Client: The target is a bacterial DUF2281 domain-containing protein: MPDTEEVLRKIFHQLPETQQQTLLDYAEFLSQRYATEAVPVAEYPLDISRPQEESVVKAVRRLSKKYPMLDSKKLFEKTSSFMMRNLIHGEESASLIDEMEVFFEEHYQAYRSERSKD

My starting design is this minibinder: MKKSKSKSEELRELYRKFREAMDEFYEFYKELGLDDDPEVKRELMKMDERFYKYMKENFGDDEEFEKFLKQ

Predicted starting complex, target first:
């Protein structure tokens, strides 16, 4: 009996990184809409590598996927600020993405600290 | 002729870049099923307001800025 999860994993591995992200986005959409129970949130950041070139908005999408335990809605004000710094103030994407990675990691550590109190 | 981009050209380019980025943000939240979420809508409106304020401060009185205001 083929394991559907294993088949999906193999397909995912064969996809280019852009299509891997698209598949993940769609899976999250389906989960939000059709999950019958609360979906377990990963305890640790997912293994999603940073591409050599990406826009600030694409980095927001990637980091949101990498840290699914963090609430994307609560982080929106800060992540939109990064986008505005790039678009309006001309700050370099790579430098802003470096800052964003630190920002997400710091919030992850705060998340871990809150849960470790339990 | 040494002519930099006009304010009108700069505004059009900036507006296009902003709309493209906003469209990408919207599509991201739509993929998450959150495009109707009140908090997401409010934050998108805040981005529009910040962009509008920046344009007014830097391009106020341009015809392109007035055209943008009619949206």
């Amino acid at each position: 009996m083929p394991d559907t999860e294993e088949v999906l994993r193999k397909i995912f591995h064969q996809l280019p990184e852009t299509q891997q992200q698209t598949l993940l986005d769609y899976a999250e959409f389906l989960s939000q809409r059709y999950a019958t129970e609360a979906v377990p949130v990963a305890e640790y950041p997912l293994d999603i590598s940073r591409p050599q070139e990406e826009s600030v908005v694409k980095a927001v999408r990637r980091l949101s996927k990498k840290y699914p335990m963090l609430d994307s809605k609560k982080l929106f004000e800060k992540t939109s600020s990064f986008m505005m710094r790039n678009l309006i103030h001309g700050e370099e994407s790579a430098s802003l993405i470096d800052e964003m990675e630190v920002f997400f990691e710091e919030h992850y550590q705060a998340y871990r600290s809150e849960r470790s109190k339990d | 002729m040494k002519k930099s981009k006009s304010k009108s050209e700069e505004l059009r380019e900036l507006y296009r870049k902003f709309r493209e980025a906003m469209d990408e943000f919207y599509e991201f939240y739509k993929e998450l099923g959150l495009d109707d979420d009140p908090e997401v809508k409010r934050e998108l409106m805040k981005m529009d307001e910040r962009f509008y304020k920046y344009m007014k401060e830097n391009f106020g009185d341009d015809e392109e800025f007035e055209k943008f205001l009619k949206q």

Where do they meet?

Consultant: Two binder helices and their connecting loop cover a helical face of the target. There, Val57, Val60, Phe76, Met83, Met84, Leu87 and Ile88 offer hydrophobic surface, alongside charged Lys58, Arg61, Lys73 and Glu77. Every structure and outcome here is a computed prediction, plausible but never measured.

Client: True or false: Glu24Asp, in the binder's first helix, weakens binding.

Consultant: False; predicted binding barely shifts. The shorter acid still touches target Val57, and trades the salt bridge to Lys58 for a backbone hydrogen bond with Arg61. The starting sequence remains the working design.

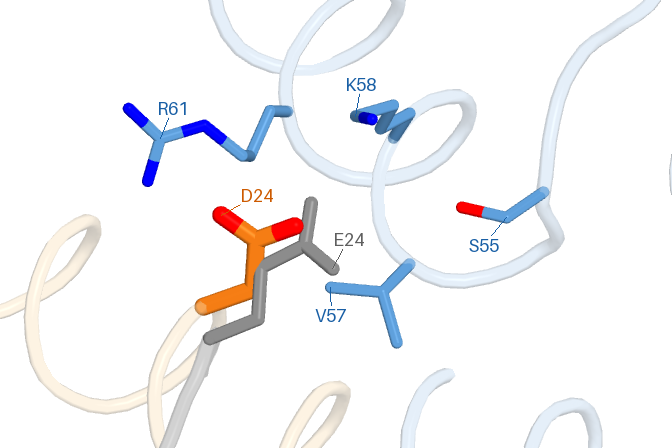
Glu24Asp near Val57, Lys58 and Arg61, with the old side chain gray, the new one orange and target residues blue. Dashes in these pictures mark polar contacts in a single prediction; a bond that most other predictions lack is treated as absent in the text.

Client: If it acquires Phe25Leu and Tyr54Trp, which way does binding move?

Consultant: Upward, by prediction, so both are kept. In the first helix, Leu25 retains target Val57, Phe76 and Met83 but gives up Val60 and Ser80. In the second, Trp54 rests against Ile88 as tyrosine does, perhaps covering it better with its larger ring. Either mutation could be responsible.

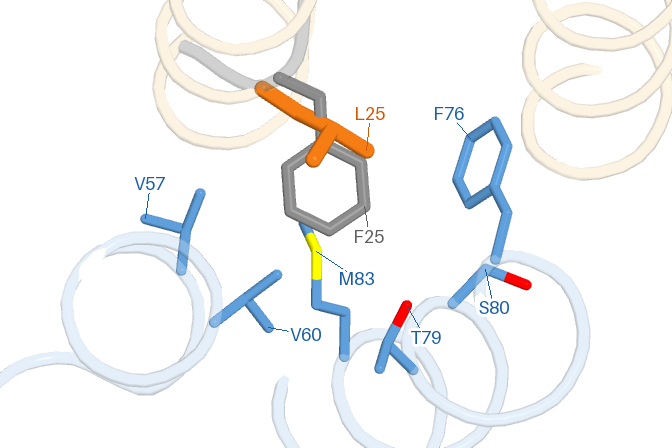
Phe25Leu among target Val57, Val60, Phe76 and Met83.

Client: Are Phe18His, Asp37Asn, Glu39Leu and Phe51Ile likely to make the binder stickier?

Consultant: No, it is predicted to be far less sticky, with no dependable placement. In the working design, Phe18 covers target Met84 and Leu87, Phe51 meets Ile88, and Asp37 and Glu39 flank Lys73. Removing two phenyl rings and two acids may weaken both regions at once.

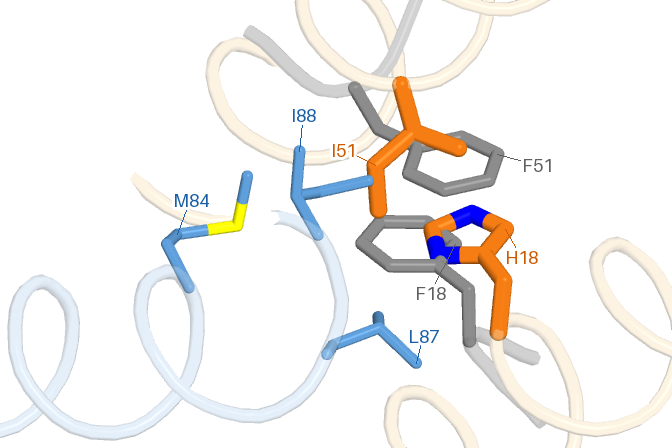
Phe51Ile and Phe18His near target Met84, Leu87 and Ile88.

Client: Should I expect Lys17Arg to leave binding intact, or change it?

Consultant: Expect it to stay intact. Both side chains are positive, and both only graze target Leu87 from the first helix. We keep lysine.

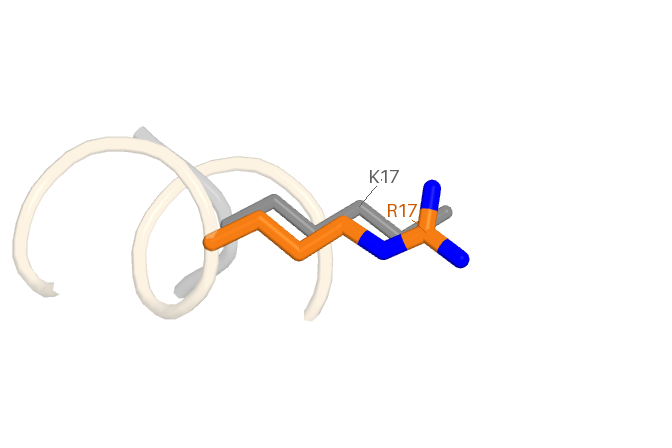
Lys17Arg, with no target residue near enough to draw.

Client: Do Glu24Asp and Phe28Met together reduce binding?

Consultant: Yes, predicted binding falls. In the working design, Glu24 pairs with both target Lys58 and Arg61, whereas Asp24 touches only Val57. Met28 stays against Arg61 but swaps Ser64 for Val60, and binder Leu25 loses Val57. Asp24 alone is tolerated in the starting design, so the cost may come from methionine, the combination or the changed background.

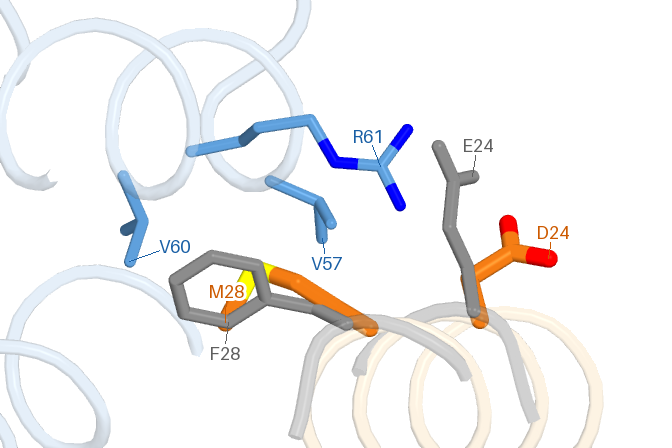
Glu24Asp and Phe28Met near target Val57, Val60 and Arg61, with the old binder overlaid on the new pose.

Client: I'm worried Glu24Leu with Trp54Met might wreck binding. Should I be?

Consultant: Yes, binding is predicted to worsen sharply, and no convincing complex forms. Leucine cannot make Glu24's salt bridges to target Lys58 and Arg61, while methionine replaces the broad ring against Ile88 with a flexible chain. Either loss could matter.

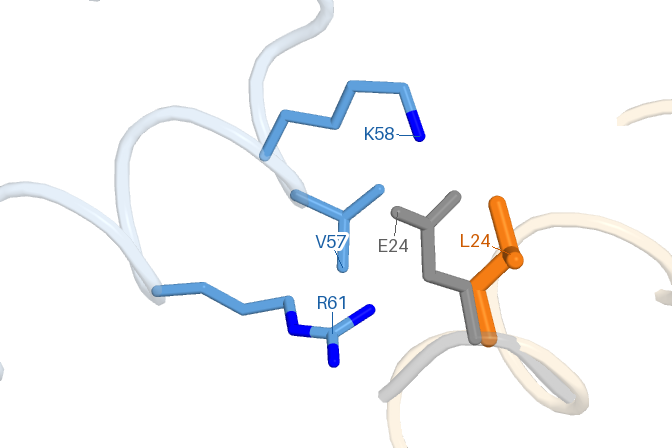
Glu24Leu near target Val57, Lys58 and Arg61, overlaid on the earlier design's pose.

Client: True or false: Glu31Asn makes it a weaker binder.

Consultant: True, it is predicted to be much weaker, with its position on the target uncertain. Glu31, late in the first helix, forms a salt bridge with target Arg61. Asparagine is shorter, neutral and less comfortable in helices, so charge need not be the whole explanation.

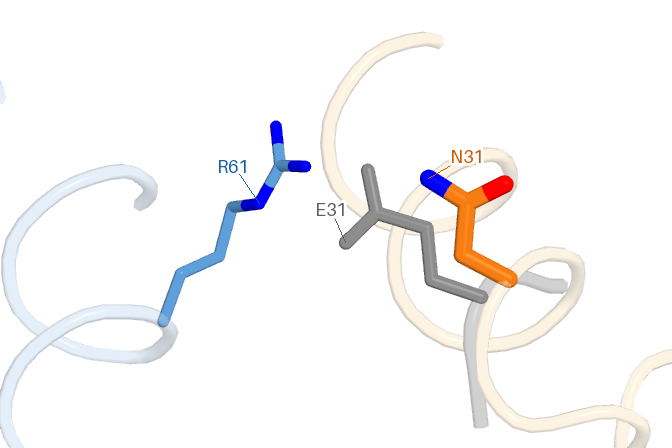
Glu31Asn beside target Arg61, overlaid on the earlier design's pose.

Client: Suppose the working design takes Leu25Phe, Glu43Thr, Arg50Glu and Trp54Phe. Where does binding go?

Consultant: Probably nowhere; the prediction stays flat, and none is adopted. Phe25 regains target Val60 and Ser80 but loses Val57. Along the second helix, Thr43 keeps Phe76, Phe54 keeps Ile88, and Glu50 only brushes Met84, where arginine lies closer. Small gains and losses may cancel.

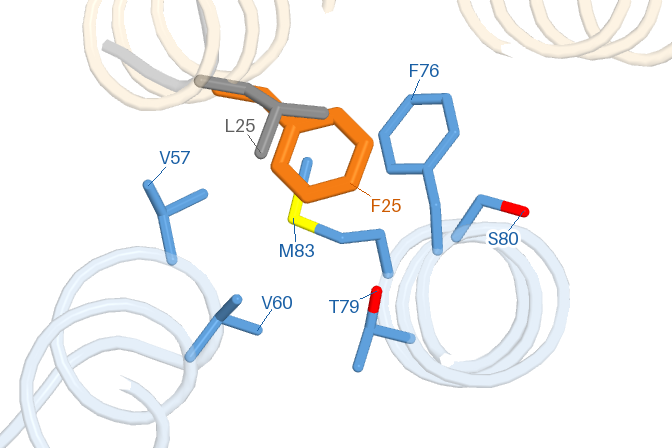
Leu25Phe among target Val57, Val60, Phe76 and Ser80.

Client: Would Phe28Leu, Leu32Met, Glu43Tyr and Arg50Leu make it stickier?

Consultant: No, likely far less sticky, as the model finds no reliable fit. The mutant removes the ring lying against target Arg61 and Ser64, puts a bulky one beside Phe76, and changes the residues near Ser72 and Met84. I can't single out a cause.

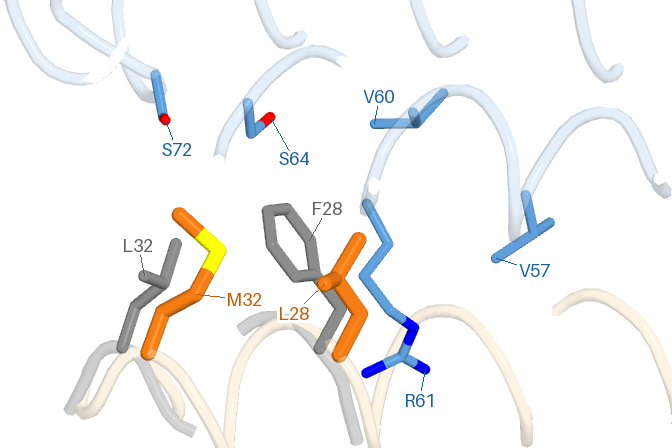
Phe28Leu and Leu32Met near target Arg61, Ser64 and Ser72.

Client: Should I expect Glu43Ile to preserve binding, or change it?

Consultant: Expect a change for the better, and it joins the working design. Glutamate touches target Phe76, while isoleucine touches both Phe76 and Glu77, and binder Arg42 gains a salt bridge to Glu77. A compact hydrophobic group plausibly suits the ring and removes an acid near Glu77. The gain comes even though binder Glu24 loses its bridge to Arg61.

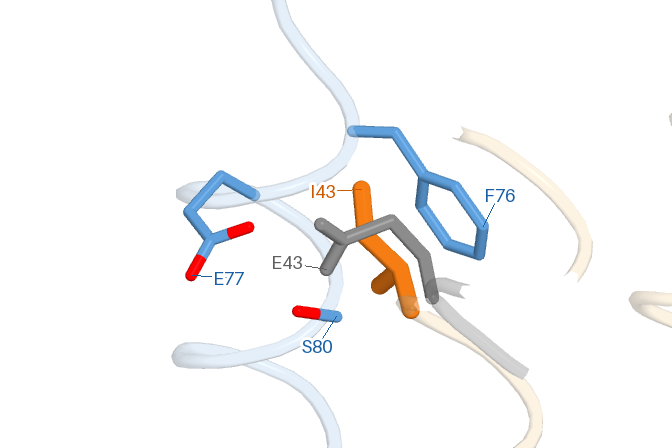
Glu43Ile beside target Phe76, Glu77 and Ser80.

Client: Do Phe18Val, Glu24Asn, Tyr29Arg and Leu34Glu reduce binding?

Consultant: Yes, heavily in the prediction, leaving no credible arrangement. Val18 offers target Met84 and Leu87 less surface, and Asn24 has no charge for Lys58. Arg29 replaces a ring that lies against Phe76 and hydrogen-bonds to Ser72's backbone. Leu34, in the loop, only skims Lys73, so I suspect the other three more.

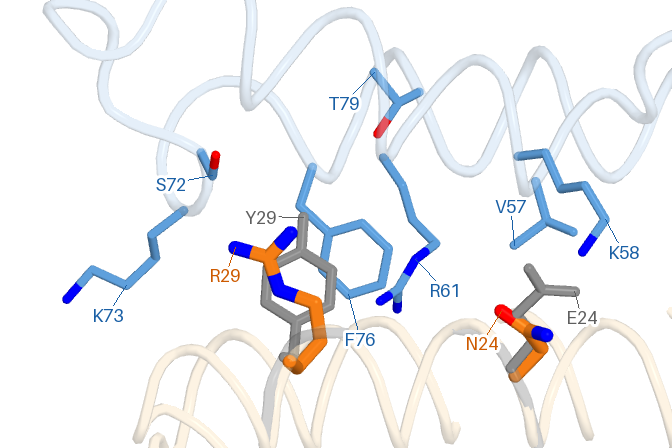
Tyr29Arg and Glu24Asn near target Lys58, Ser72 and Phe76, overlaid on the earlier design's pose.

Client: Should I worry about Phe28Ala, Leu34Lys, Leu44Thr and Arg50Glu?

Consultant: Yes, predicted binding drops steeply, without a trustworthy pose. Alanine strips away the ring against target Arg61 and Ser64, Thr44 offers Phe76 less hydrophobic surface, and Lys34 brings positive charge near Lys73. Glu50, replacing the arginine on Met84, is tolerated in an earlier mutant, making it a weaker suspect.

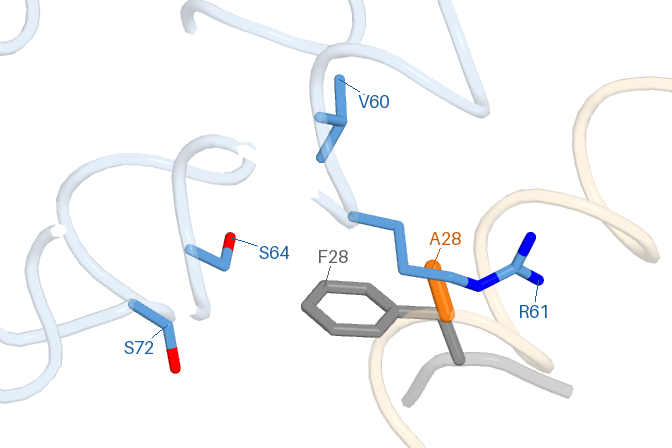
Phe28Ala near target Val60, Arg61 and Ser64.

Client: True or false: Tyr15His, Phe28His, Arg50Glu and Glu63Pro weaken the binder.

Consultant: False, it is predicted to bind more strongly, and all four carry forward. His28 keeps a flat ring against target Arg61 and adds a hydrogen bond to Ser64. Glu50 reaches Ile88 as well as Met84, and binder Glu24 recovers its bridge to Arg61. Positions 15 and 63 make no lasting target contact. The hydrogen bond is an attractive explanation, but nothing isolates it.

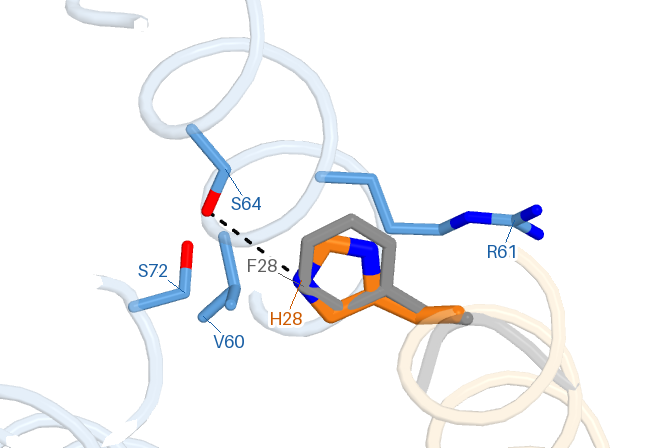
Phe28His beside target Arg61 and Ser64.

Client: If we add Met55Leu, which direction does binding move?

Consultant: Probably neither, going by the prediction. This second-helix position has no consistent target contact with either hydrophobic residue, so methionine stays.

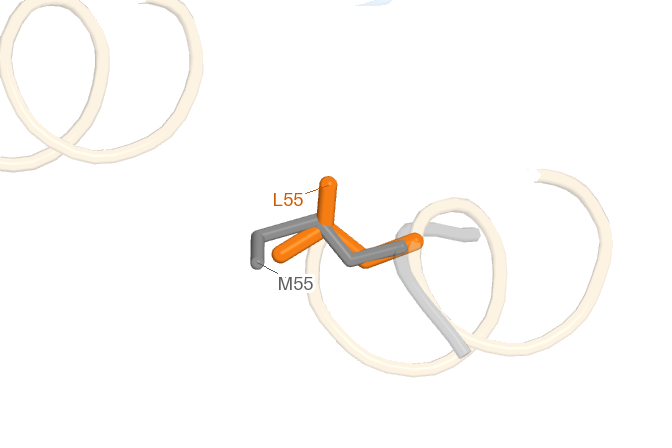
Met55Leu, with no target residue within drawing range.

Client: Are Leu14Glu and Glu31Ile likely to make it stickier?

Consultant: No, predicted binding is about the same, so neither is kept. Glu14 comes just within reach of target Leu87. Ile31 only grazes Arg61, losing the salt bridge, and binder His28 loses its hydrogen bond to Ser64. Neither bond appears essential here. The contacts don't explain why Ile31 is tolerated and Asn31 is not, though the surrounding sequence differs.

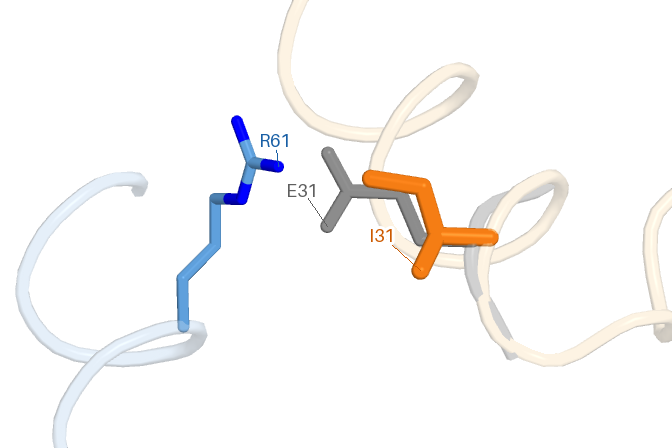
Glu31Ile beside target Arg61.

Client: Will Lys7Pro, Leu14Arg, Ile43Thr and Leu44Phe leave binding intact?

Consultant: They are expected to, and the working design stands. Arg14 reaches the target where leucine does not, hydrogen-bonding to the backbones of Leu87 and Ile88. Thr43 and Phe44 both keep Phe76, but position 43 and binder Arg42 lose Glu77. Position 7 stays off the interface. The new bonds may offset the losses.

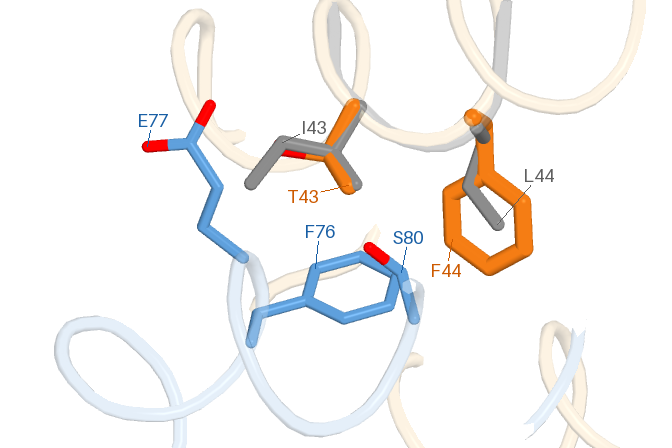
Ile43Thr and Leu44Phe near target Phe76, Glu77 and Ser80.

Client: Does Ile43Trp reduce binding?

Consultant: Yes, the predicted loss is large. Tryptophan still touches target Phe76 but loses Glu77, as do the salt bridges from binder Arg42 and Lys46. A new bridge from binder Glu39 to Lys73 doesn't compensate. Since smaller Thr43 also gives up Glu77 in a tolerated mutant, bulk is the likelier problem.

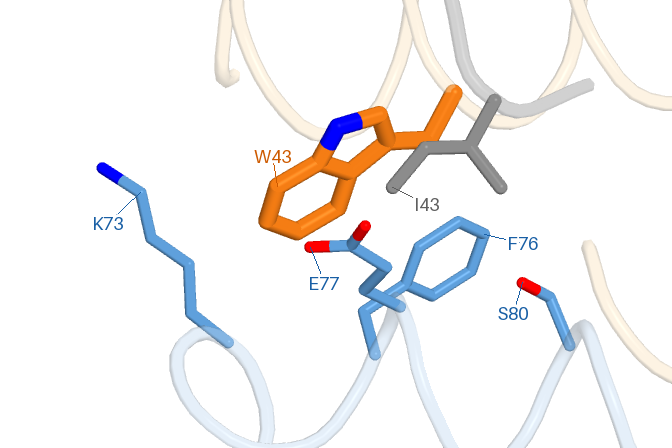
Ile43Trp near target Lys73, Phe76 and Glu77.

Client: I'm worried Glu13Leu might wreck binding. Should I be?

Consultant: No, the prediction leaves binding alone. Neither residue engages the target from this first-helix position, and glutamate stays.

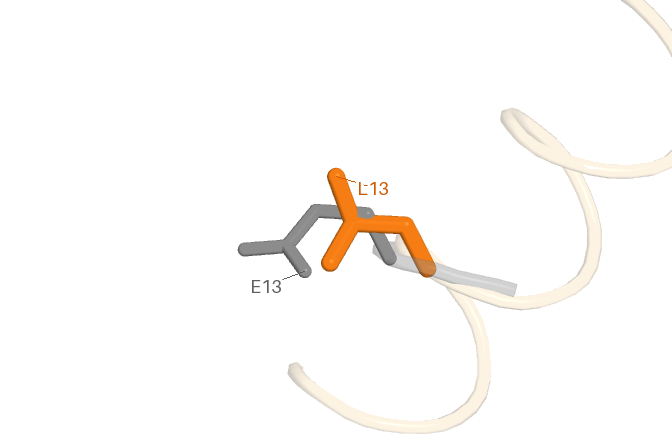
Glu13Leu, with no target residue close enough to show.

Client: Which design comes out best?

Consultant: The one carrying Tyr15His, Phe25Leu, Phe28His, Glu43Ile, Arg50Glu, Tyr54Trp and Glu63Pro. It is predicted to bind far better than the start, with a confidently modelled interface.

Its sequence is: MKKSKSKSEELRELHRKFREAMDELYEHYKELGLDDDPEVKRILMKMDEEFYKWMKENFGDDPEFEKFLKQ

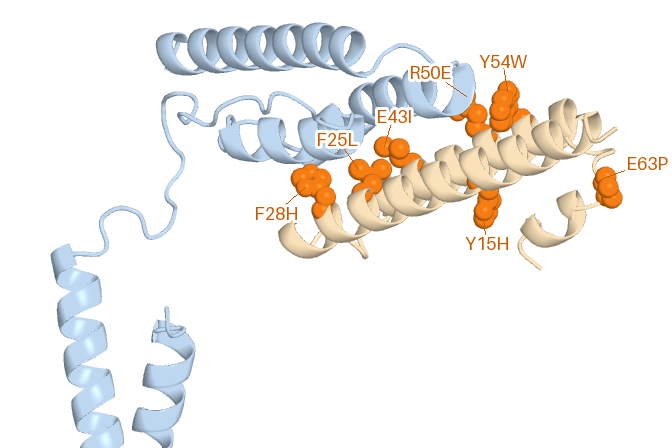
The final complex, target pale blue and binder pale orange, with side chains that differ from the start as orange spheres.

Client: So what does this target want from a binder?

Consultant: The predictions favor a hydrophobic center. Binder Leu25, Tyr29, Val40, Ile43, Leu44 and Met47 surround target Phe76, with Leu25 and Met47 also covering Met83. Position 43 does best with compact isoleucine. Toward the target's Met84, Leu87 and Ile88, they favor aromatic rings at binder positions 18 and 54, though that evidence comes from combined mutations.

Around the edge, they favor complementary charges: binder Glu24 facing Lys58 and Arg61, Asp37 facing Lys73, and Arg42 and Lys46 facing Glu77. Position 28 appears to want a flat ring against Arg61, with histidine also able to hydrogen-bond to Ser64.

The clearest things to avoid are tryptophan at binder position 43 and asparagine at 31, each predicted to be very costly alone. Mutants that remove the ring at 18 or 28, or the acid at 24, also fare badly, although always with other changes present.